The target was a bacterial dTTP/UTP pyrophosphatase.

Target sequence: MENQLILASSSPRRQELLKQVKIPFTVRIPAVDESLNKTLDPHEKVAQLALLKGRHVMIENEKEVVLAADTIVAFQNRIFEKPENKEEAKEMITALSGKVHEVYTGVVIKSNQKERVFVEKTEVEFWQLHDEEINSYISSDEPYDKAGGYGIQSIGSMFVKGIKGDYYNVVGLPVSWVVRELQKFLVYPDF

Starting minibinder sequence: QEEERLAESAERRFELLREEFSGEEHREEIEEAEESLRRFLQGEDDEVELSVGNKSFVFRSPAAR

The predicted pose of the binder on its target:
Amino acid sequence: MENQLILASSSPRRQELLKQVKIPFTVRIPAVDESLNKTLDPHEKVAQLALLKGRHVMIENEKEVVLAADTIVAFQNRIFEKPENKEEAKEMITALSGKVHEVYTGVVIKSNQKERVFVEKTEVEFWQLHDEEINSYISSDEPYDKAGGYGIQSIGSMFVKGIKGDYYNVVGLPVSWVVRELQKFLVYPDF
Amino acid sequence: QEEERLAESAERRFELLREEFSGEEHREEIEEAEESLRRFLQGEDDEVELSVGNKSFVFRSPAAR
Repeated sequence: MENQLILASSSPRRQELLKQVKIPFTVRIPAVDESLNKTLDPHEKVAQLALLKGRHVMIENEKEVVLAADTIVAFQNRIFEKPENKEEAKEMITALSGKVHEVYTGVVIKSNQKERVFVEKTEVEFWQLHDEEINSYISSDEPYDKAGGYGIQSIGSMFVKGIKGDYYNVVGLPVSWVVRELQKFLVYPDF
Repeated sequence: QEEERLAESAERRFELLREEFSGEEHREEIEEAEESLRRFLQGEDDEVELSVGNKSFVFRSPAAR
């Protein structure tokens, strides 16, 4: 009576979060061009990008359920995507230094019968950062596959003074809400 | 400000649902979604699910998060 979860994401962090809650899944990566989305509102943008990814993964039988997500960092009416180079990463981390910024994750869950969309927001406060620690961080490989140029789980964890909201949302998936929504699609933890 | 942007997003999603599911068979679902949206926008509910046909959008107010 259980359905099969298809994760429409190559993100190692999202895969690890689903493994953490013992939800079996397979990966099927959509071929989409996210750069065409010009939406300025963070909430709307992550919803639209998650929808784009989810709708470009074909359901191959009636038991398949597709999970897609998109995560962005926003501060002062600016959306922070993945930095393309060291200079951009430094500019992003410096802008967030000593400030409270927002992390949005849009989530889409769909089957042949229904499609559900939701968005989670978490506030993240950074310590005031010195140039030396920023320079060391951006010289690592960590910034360049993460929105806002940082990740909360590894080296970037040292920047975070505190959060308000769901921690796992900042990692890449609001996993407890996702688990509750997946139950509506007959997808369950296996433990 | 965040509440205002969230309200605009929820209203836009409702309009898209109404446009996509314009047939008479969806009229009751549209009316129910519209009433649910009204309660959410007026602060009577801190969460709304806009469901018509096979599509649902869930919004939660900032205070609920």

All structures and binding outcomes were computed predictions, not measurements.

The first variant, p.Phe59Leu with p.Arg60Asp, scored far below the starting design. Both positions lay in the binder's second strand, where Phe59 had rested against target His43 and Arg60 against target Trp177. The mutant could not be placed reliably, so its contacts were unknown. Losing the aromatic ring or replacing a long cation with a short acid could each have been responsible.

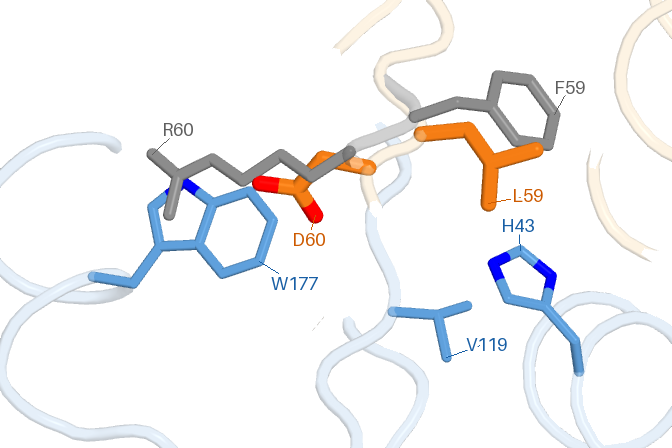
Mutations p.Phe59Leu and p.Arg60Asp, laid onto the earlier pose near target His43, Val119 and Trp177, with old side chains gray, new ones orange and target residues blue. Only one of the repeated predictions is pictured each time, with dashes for its possible hydrogen bonds; only those that persist from model to model count as bonds in the text.

In the binder's first helix, p.Leu6Tyr and p.Arg13Tyr together scored below the starting design. Tyr6 leaned on target His43 as leucine had, while Tyr13 exchanged arginine's salt bridge to target Glu44 for simple packing. The lost charge pair or the extra bulk at position 6 may have cost something, but the effects could not be separated.

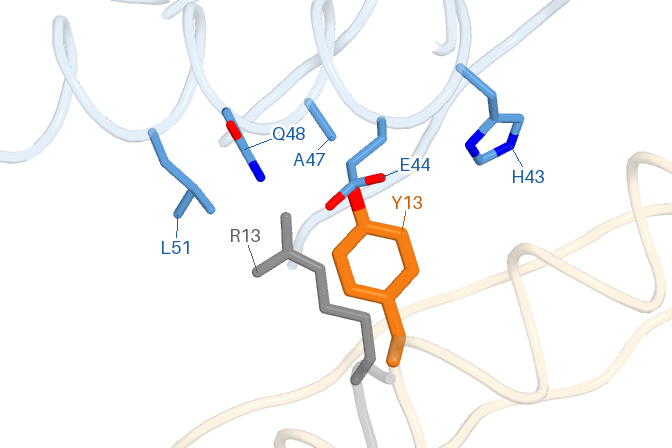
Mutation p.Arg13Tyr beside target His43, Glu44 and Ala47.

The pair p.Ser56Thr and p.Val58Ile scored above the starting design and became the running best. These second-strand positions kept their backbone hydrogen bonds, Thr56 to target Glu115 and Val117 and Ile58 to Val117, and the larger isoleucine now reached target Phe118. That hydrophobic contact plausibly helped, as might threonine's β-branching, which suits a strand pairing with the edge of a sheet.

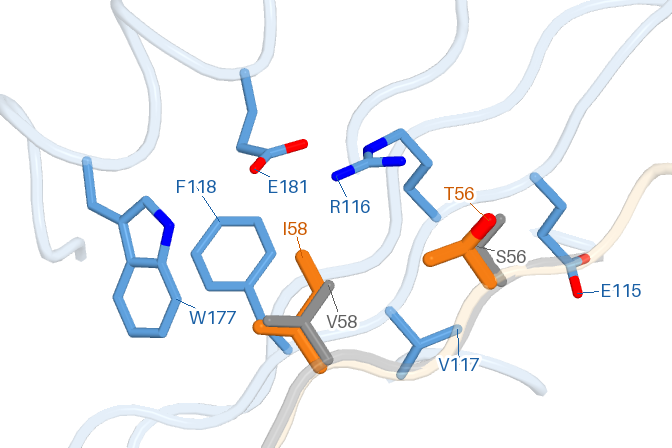
Mutations p.Ser56Thr and p.Val58Ile along target Glu115, Arg116, Val117 and Phe118.

With p.Glu49Ser and p.Arg65Gln, the design scored below the running best. Glu49, in the binder's first strand, had formed a salt bridge with target Arg116, which serine only grazed. At the binder's C-terminus, glutamine gave up Arg65's salt bridge to target Glu120. Removing like charges from near target Glu181 and Lys121 apparently did not compensate.

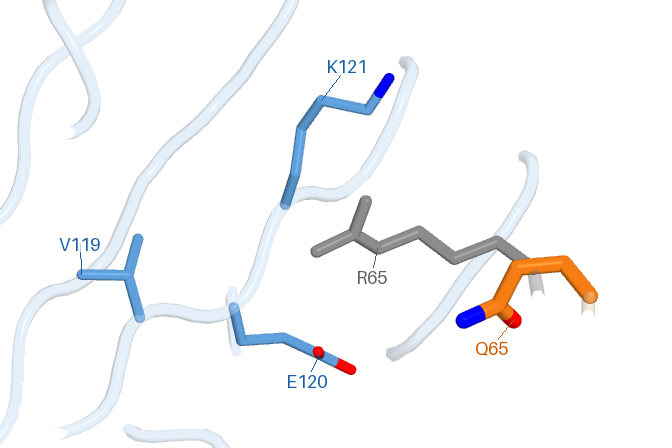
Mutation p.Arg65Gln near target Val119, Glu120 and Lys121.

Changing both termini, through p.Gln1Thr and p.Arg65His, left the design about level with the running best. Binder position 1 had no lasting contact in either form, and His65 let go of target Glu120 and Lys121. The terminal salt bridge therefore looked dispensable, perhaps because repulsion from Lys121 had offset it.

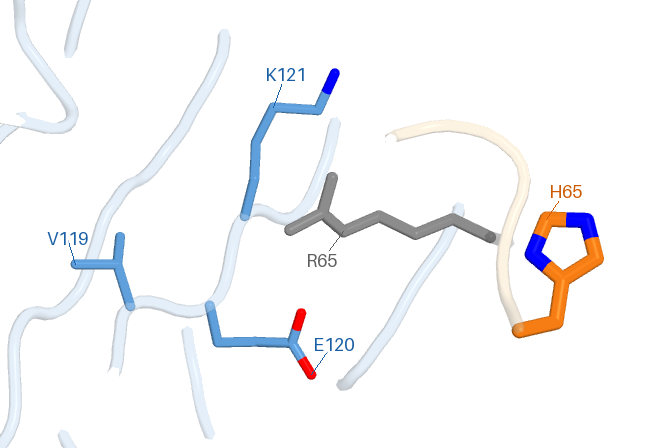
Mutation p.Arg65His with target Glu120 and Lys121.

The variant carrying p.Leu6Ile and p.Arg13Ala also scored about the same as the running best. Ile6 only brushed target His43, where leucine had packed, and Ala13 abandoned the salt bridge to target Glu44. Neither helix contact seemed essential, which suggested that the earlier double tyrosine variant had suffered from something other than a missing charge.

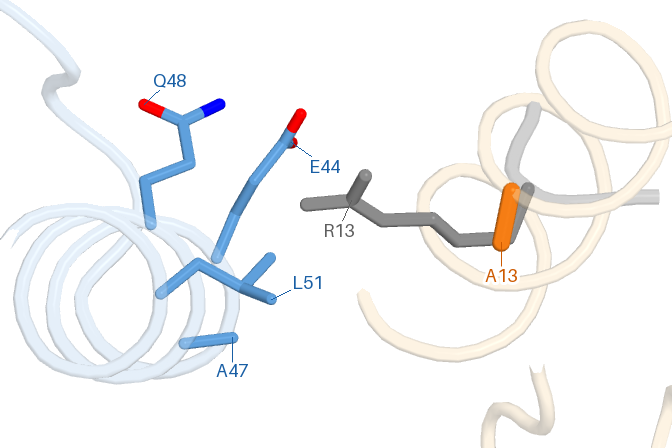
Mutation p.Arg13Ala opposite target Glu44, Ala47 and Gln48.

Next, p.Arg60Lys with p.Arg65Gln scored on a par with the running best. Lys60 did what arginine had done, pairing with target Glu120 and lying against Trp177, as a long cationic side chain can. Gln65 made only glancing contacts. Since p.Arg65Gln was tolerated here, p.Glu49Ser became the likelier cause of the drop when those two were combined.

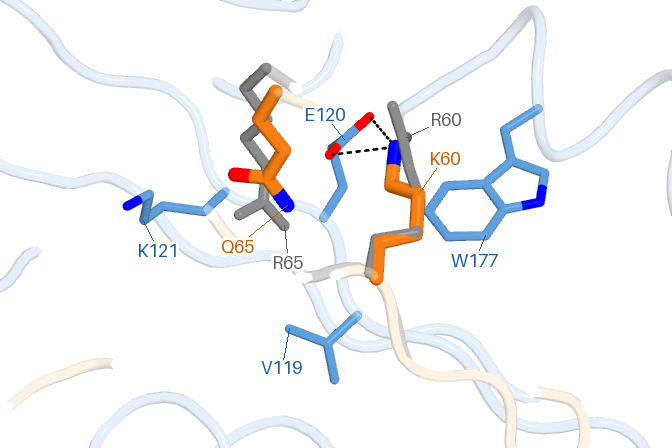
Mutations p.Arg60Lys and p.Arg65Gln near target Glu120, Lys121 and Trp177.

Introducing p.Glu2Lys and p.Leu6Lys into the first helix put the design far below the running best. Binder Glu2 had packed against target Lys121 and formed a salt bridge with it; Lys2 paired with target Glu102 instead. Lys6 still lay against target His43. Charge reversal near Lys121, or the cost of partly burying a charge where leucine had been, could explain the fall.

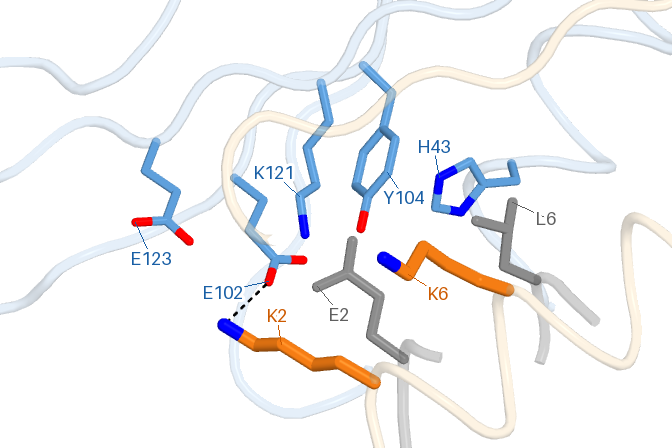
Mutations p.Glu2Lys and p.Leu6Lys among target His43, Glu102 and Lys121.

Combining p.Leu6Ile with p.Lys55Leu scored neither clearly above nor below the running best. Lys55, in the binder's second strand, had sat close to the like charge of target Arg55; leucine removed that repulsion and packed against target Glu115. Ile6 again nearly lost target His43, so a small gain and a small loss may have cancelled.

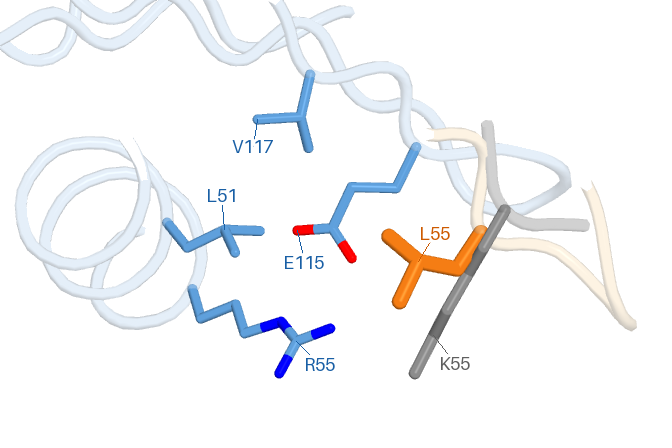
Mutation p.Lys55Leu near target Leu51, Arg55 and Glu115.

When p.Glu8Arg accompanied p.Lys55Leu, the variant scored above the running best, and both mutations were carried forward. Leu55 again lay against target Glu115. In the first helix, Glu8 had made no persistent contact, and Arg8 only skimmed target Asp41 and Glu44, while binder Arg5 gained packing against target Pro42 and His43. Replacing an acid with a base near that acidic patch may have helped at a distance. Alternatively, keeping Leu6 may have let a benefit of Leu55 show.

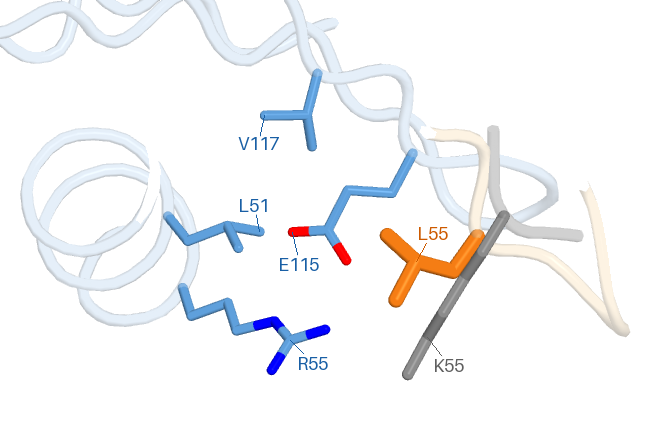
Mutation p.Lys55Leu with target Arg55, Glu115 and Val117.

The first-helix pair p.Arg13Tyr and p.Leu16Gln scored above that design and replaced it as the running best. Arg13 had by then been hydrogen bonding to the backbone of target Glu44. Tyr13 spread its ring across target His43, Glu44 and Ala47 and hydrogen bonded to the backbone and side chain of His43. Gln16 offered an amide hydrogen bond to target Gln48, where leucine had found no steady partner. Some packing by binder Glu2 and Arg5 was lost. Either mutation could have supplied the gain, and p.Leu6Tyr now looked the more suspect half of the earlier tyrosine pair.

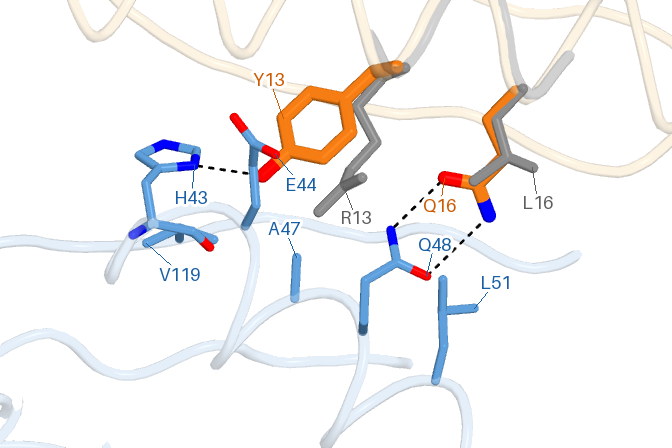
Mutations p.Arg13Tyr and p.Leu16Gln facing target His43, Glu44, Ala47 and Gln48.

A variant with p.Arg5Met and p.Ser36Asn scored level with the running best. Binder Arg5 had formed salt bridges with target Asp41 and Glu102 and a hydrogen bond with Asn77; methionine instead nestled among target Asp41, Pro42, His43 and Tyr104. Nearby, binder Ser9 lost its hydrogen bonds to the target. Position 36, in the second helix, stayed out of the interface. Packing seemed to substitute for polar contacts about evenly.

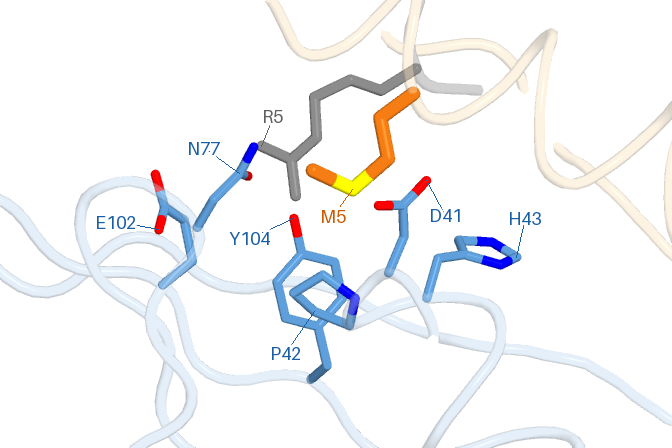
Mutation p.Arg5Met surrounded by target Asp41, Pro42, His43, Glu102 and Tyr104.

Together, p.Glu49Lys and p.Phe57Met scored far below the running best. Binder Glu49 had paired with target Arg116 and Lys184, and Phe57, in the second strand, had covered target Leu51 and Val117. No trustworthy arrangement of the mutant complex emerged. A lysine facing those basic residues would be expected to weaken binding, and flexible methionine may have filled the ring's place poorly.

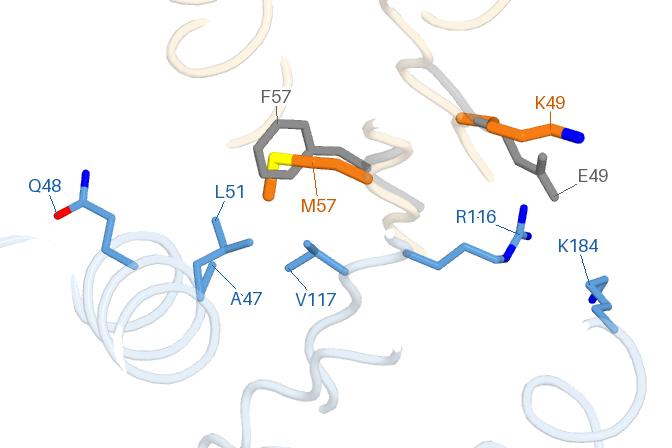
Mutations p.Glu49Lys and p.Phe57Met with target Leu51, Arg116, Val117 and Lys184.

The combination of p.Leu6Ile and p.Phe57Gln came in below the running best. Ile6 kept its contact with target His43 this time, whereas Gln57 held target Val117 but lost Leu51. Because p.Leu6Ile had been tolerated in other variants, the likelier culprit was the polar amide placed on a hydrophobic patch.

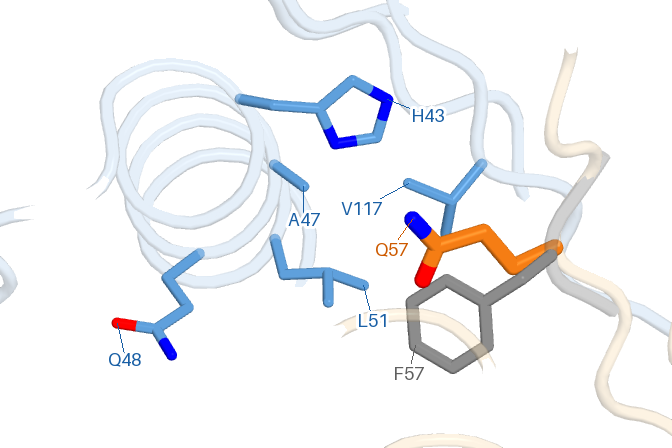
Mutation p.Phe57Gln beside target Ala47, Leu51 and Val117.

With p.Tyr13Gly and p.Asn54Glu, the variant scored about the same as the running best. Glycine lost all the tyrosine's contacts with target His43, Glu44 and Ala47, while Glu54, in the loop before the second strand, preserved the backbone hydrogen bond to target Glu115. The contacts did not explain why so large a deletion was tolerated, and the result cautioned against crediting Tyr13 alone for the earlier gain.

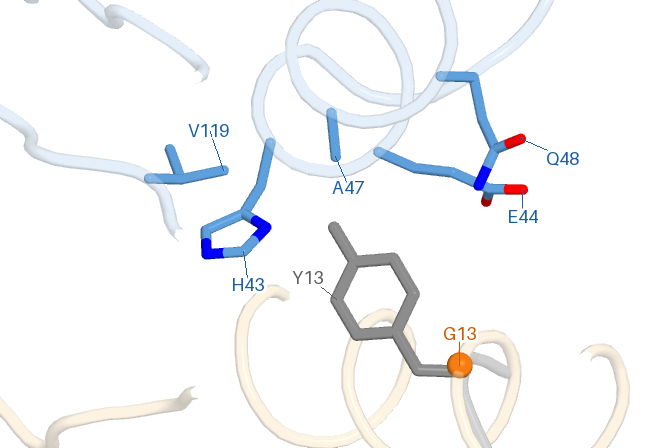
Mutation p.Tyr13Gly near target His43, Glu44 and Ala47.

The neighboring mutations p.Asn54Asp and p.Leu55Phe scored far below the running best. Asp54 kept the backbone bond to target Glu115 and added contact with Gln113, and Phe55 reached target Leu51 and Val117 as well as Glu115. Meanwhile binder Phe57 gained target His43 and Ala47, and binder Tyr13 lost hold of His43. The added ring may have crowded its neighbors into a poorer arrangement, though Asp54 could not be cleared.

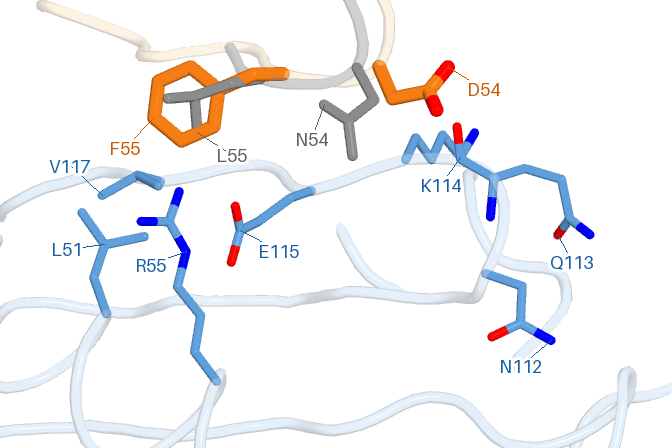
Mutations p.Asn54Asp and p.Leu55Phe among target Leu51, Gln113, Glu115 and Val117.

In the first helix, p.Glu2Pro with p.Arg12Ala scored much like the running best. Proline gave up the salt bridge to target Lys121, and alanine the one to target Glu44. Binder Glu3 took over the pairing with Lys121, however, and Pro2 carried no charge to repel target Glu123, which may have cushioned the losses.

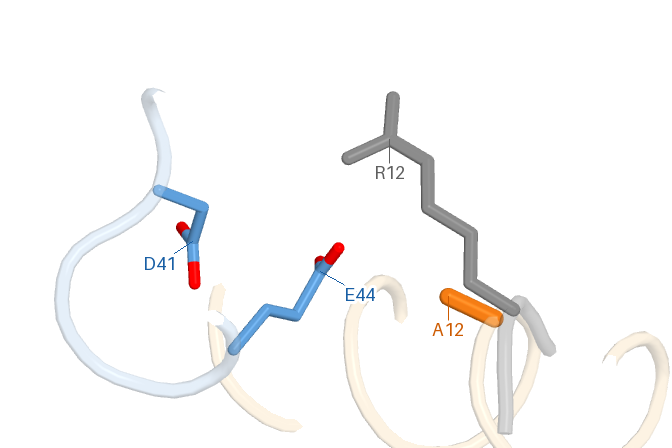
Mutation p.Arg12Ala next to target Asp41 and Glu44.

The best design overall carried p.Glu8Arg, p.Arg13Tyr, p.Leu16Gln, p.Lys55Leu, p.Ser56Thr and p.Val58Ile. It scored far above the starting design, and its interface was predicted with confidence.

Final sequence: QEEERLARSAERYFEQLREEFSGEEHREEIEEAEESLRRFLQGEDDEVELSVGNLTFIFRSPAAR

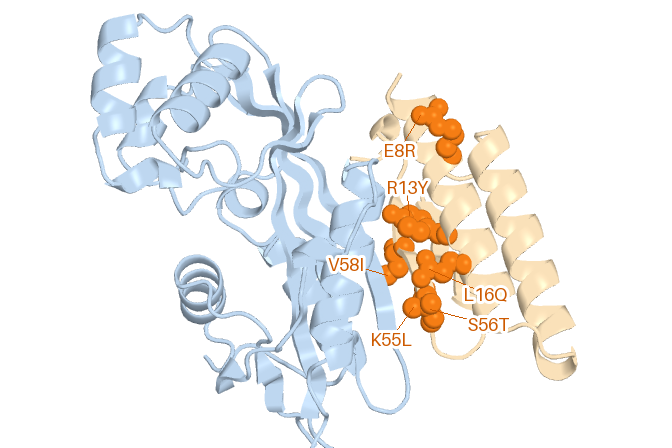
The whole final complex, with the target pale blue, the binder pale orange and side chains that differ from the start as orange spheres.

The predictions favored a binder that paired its backbone with target Glu115 and Val117 and laid a helix across target His43 to Gln48. Since mutations came in pairs, the preferences at single positions remained inferences. Along the binder's pairing strand, they were leucine at 55, β-branched residues at 56 and 58, with isoleucine reaching target Phe118, and phenylalanine at 57 over target Leu51 and Val117. Binder Phe59 was best left alone, alongside arginine or lysine at 60 for target Glu120 and Trp177, and an acid at 49 for target Arg116 and Lys184.

The binder's helix was more forgiving. The predictions favored an aliphatic residue at 6 against target His43, with Arg8 near the acidic patch, Tyr13, and Gln16 reaching target Gln48, although positions 5, 12 and 13 tolerated substantial changes, as did the termini. They argued against lysines at binder positions 2 and 6 together, tyrosine at 6, removing or reversing the charge at 49, giving up the ring at 57, and the combinations of Asp54 with Phe55 and Leu59 with Asp60.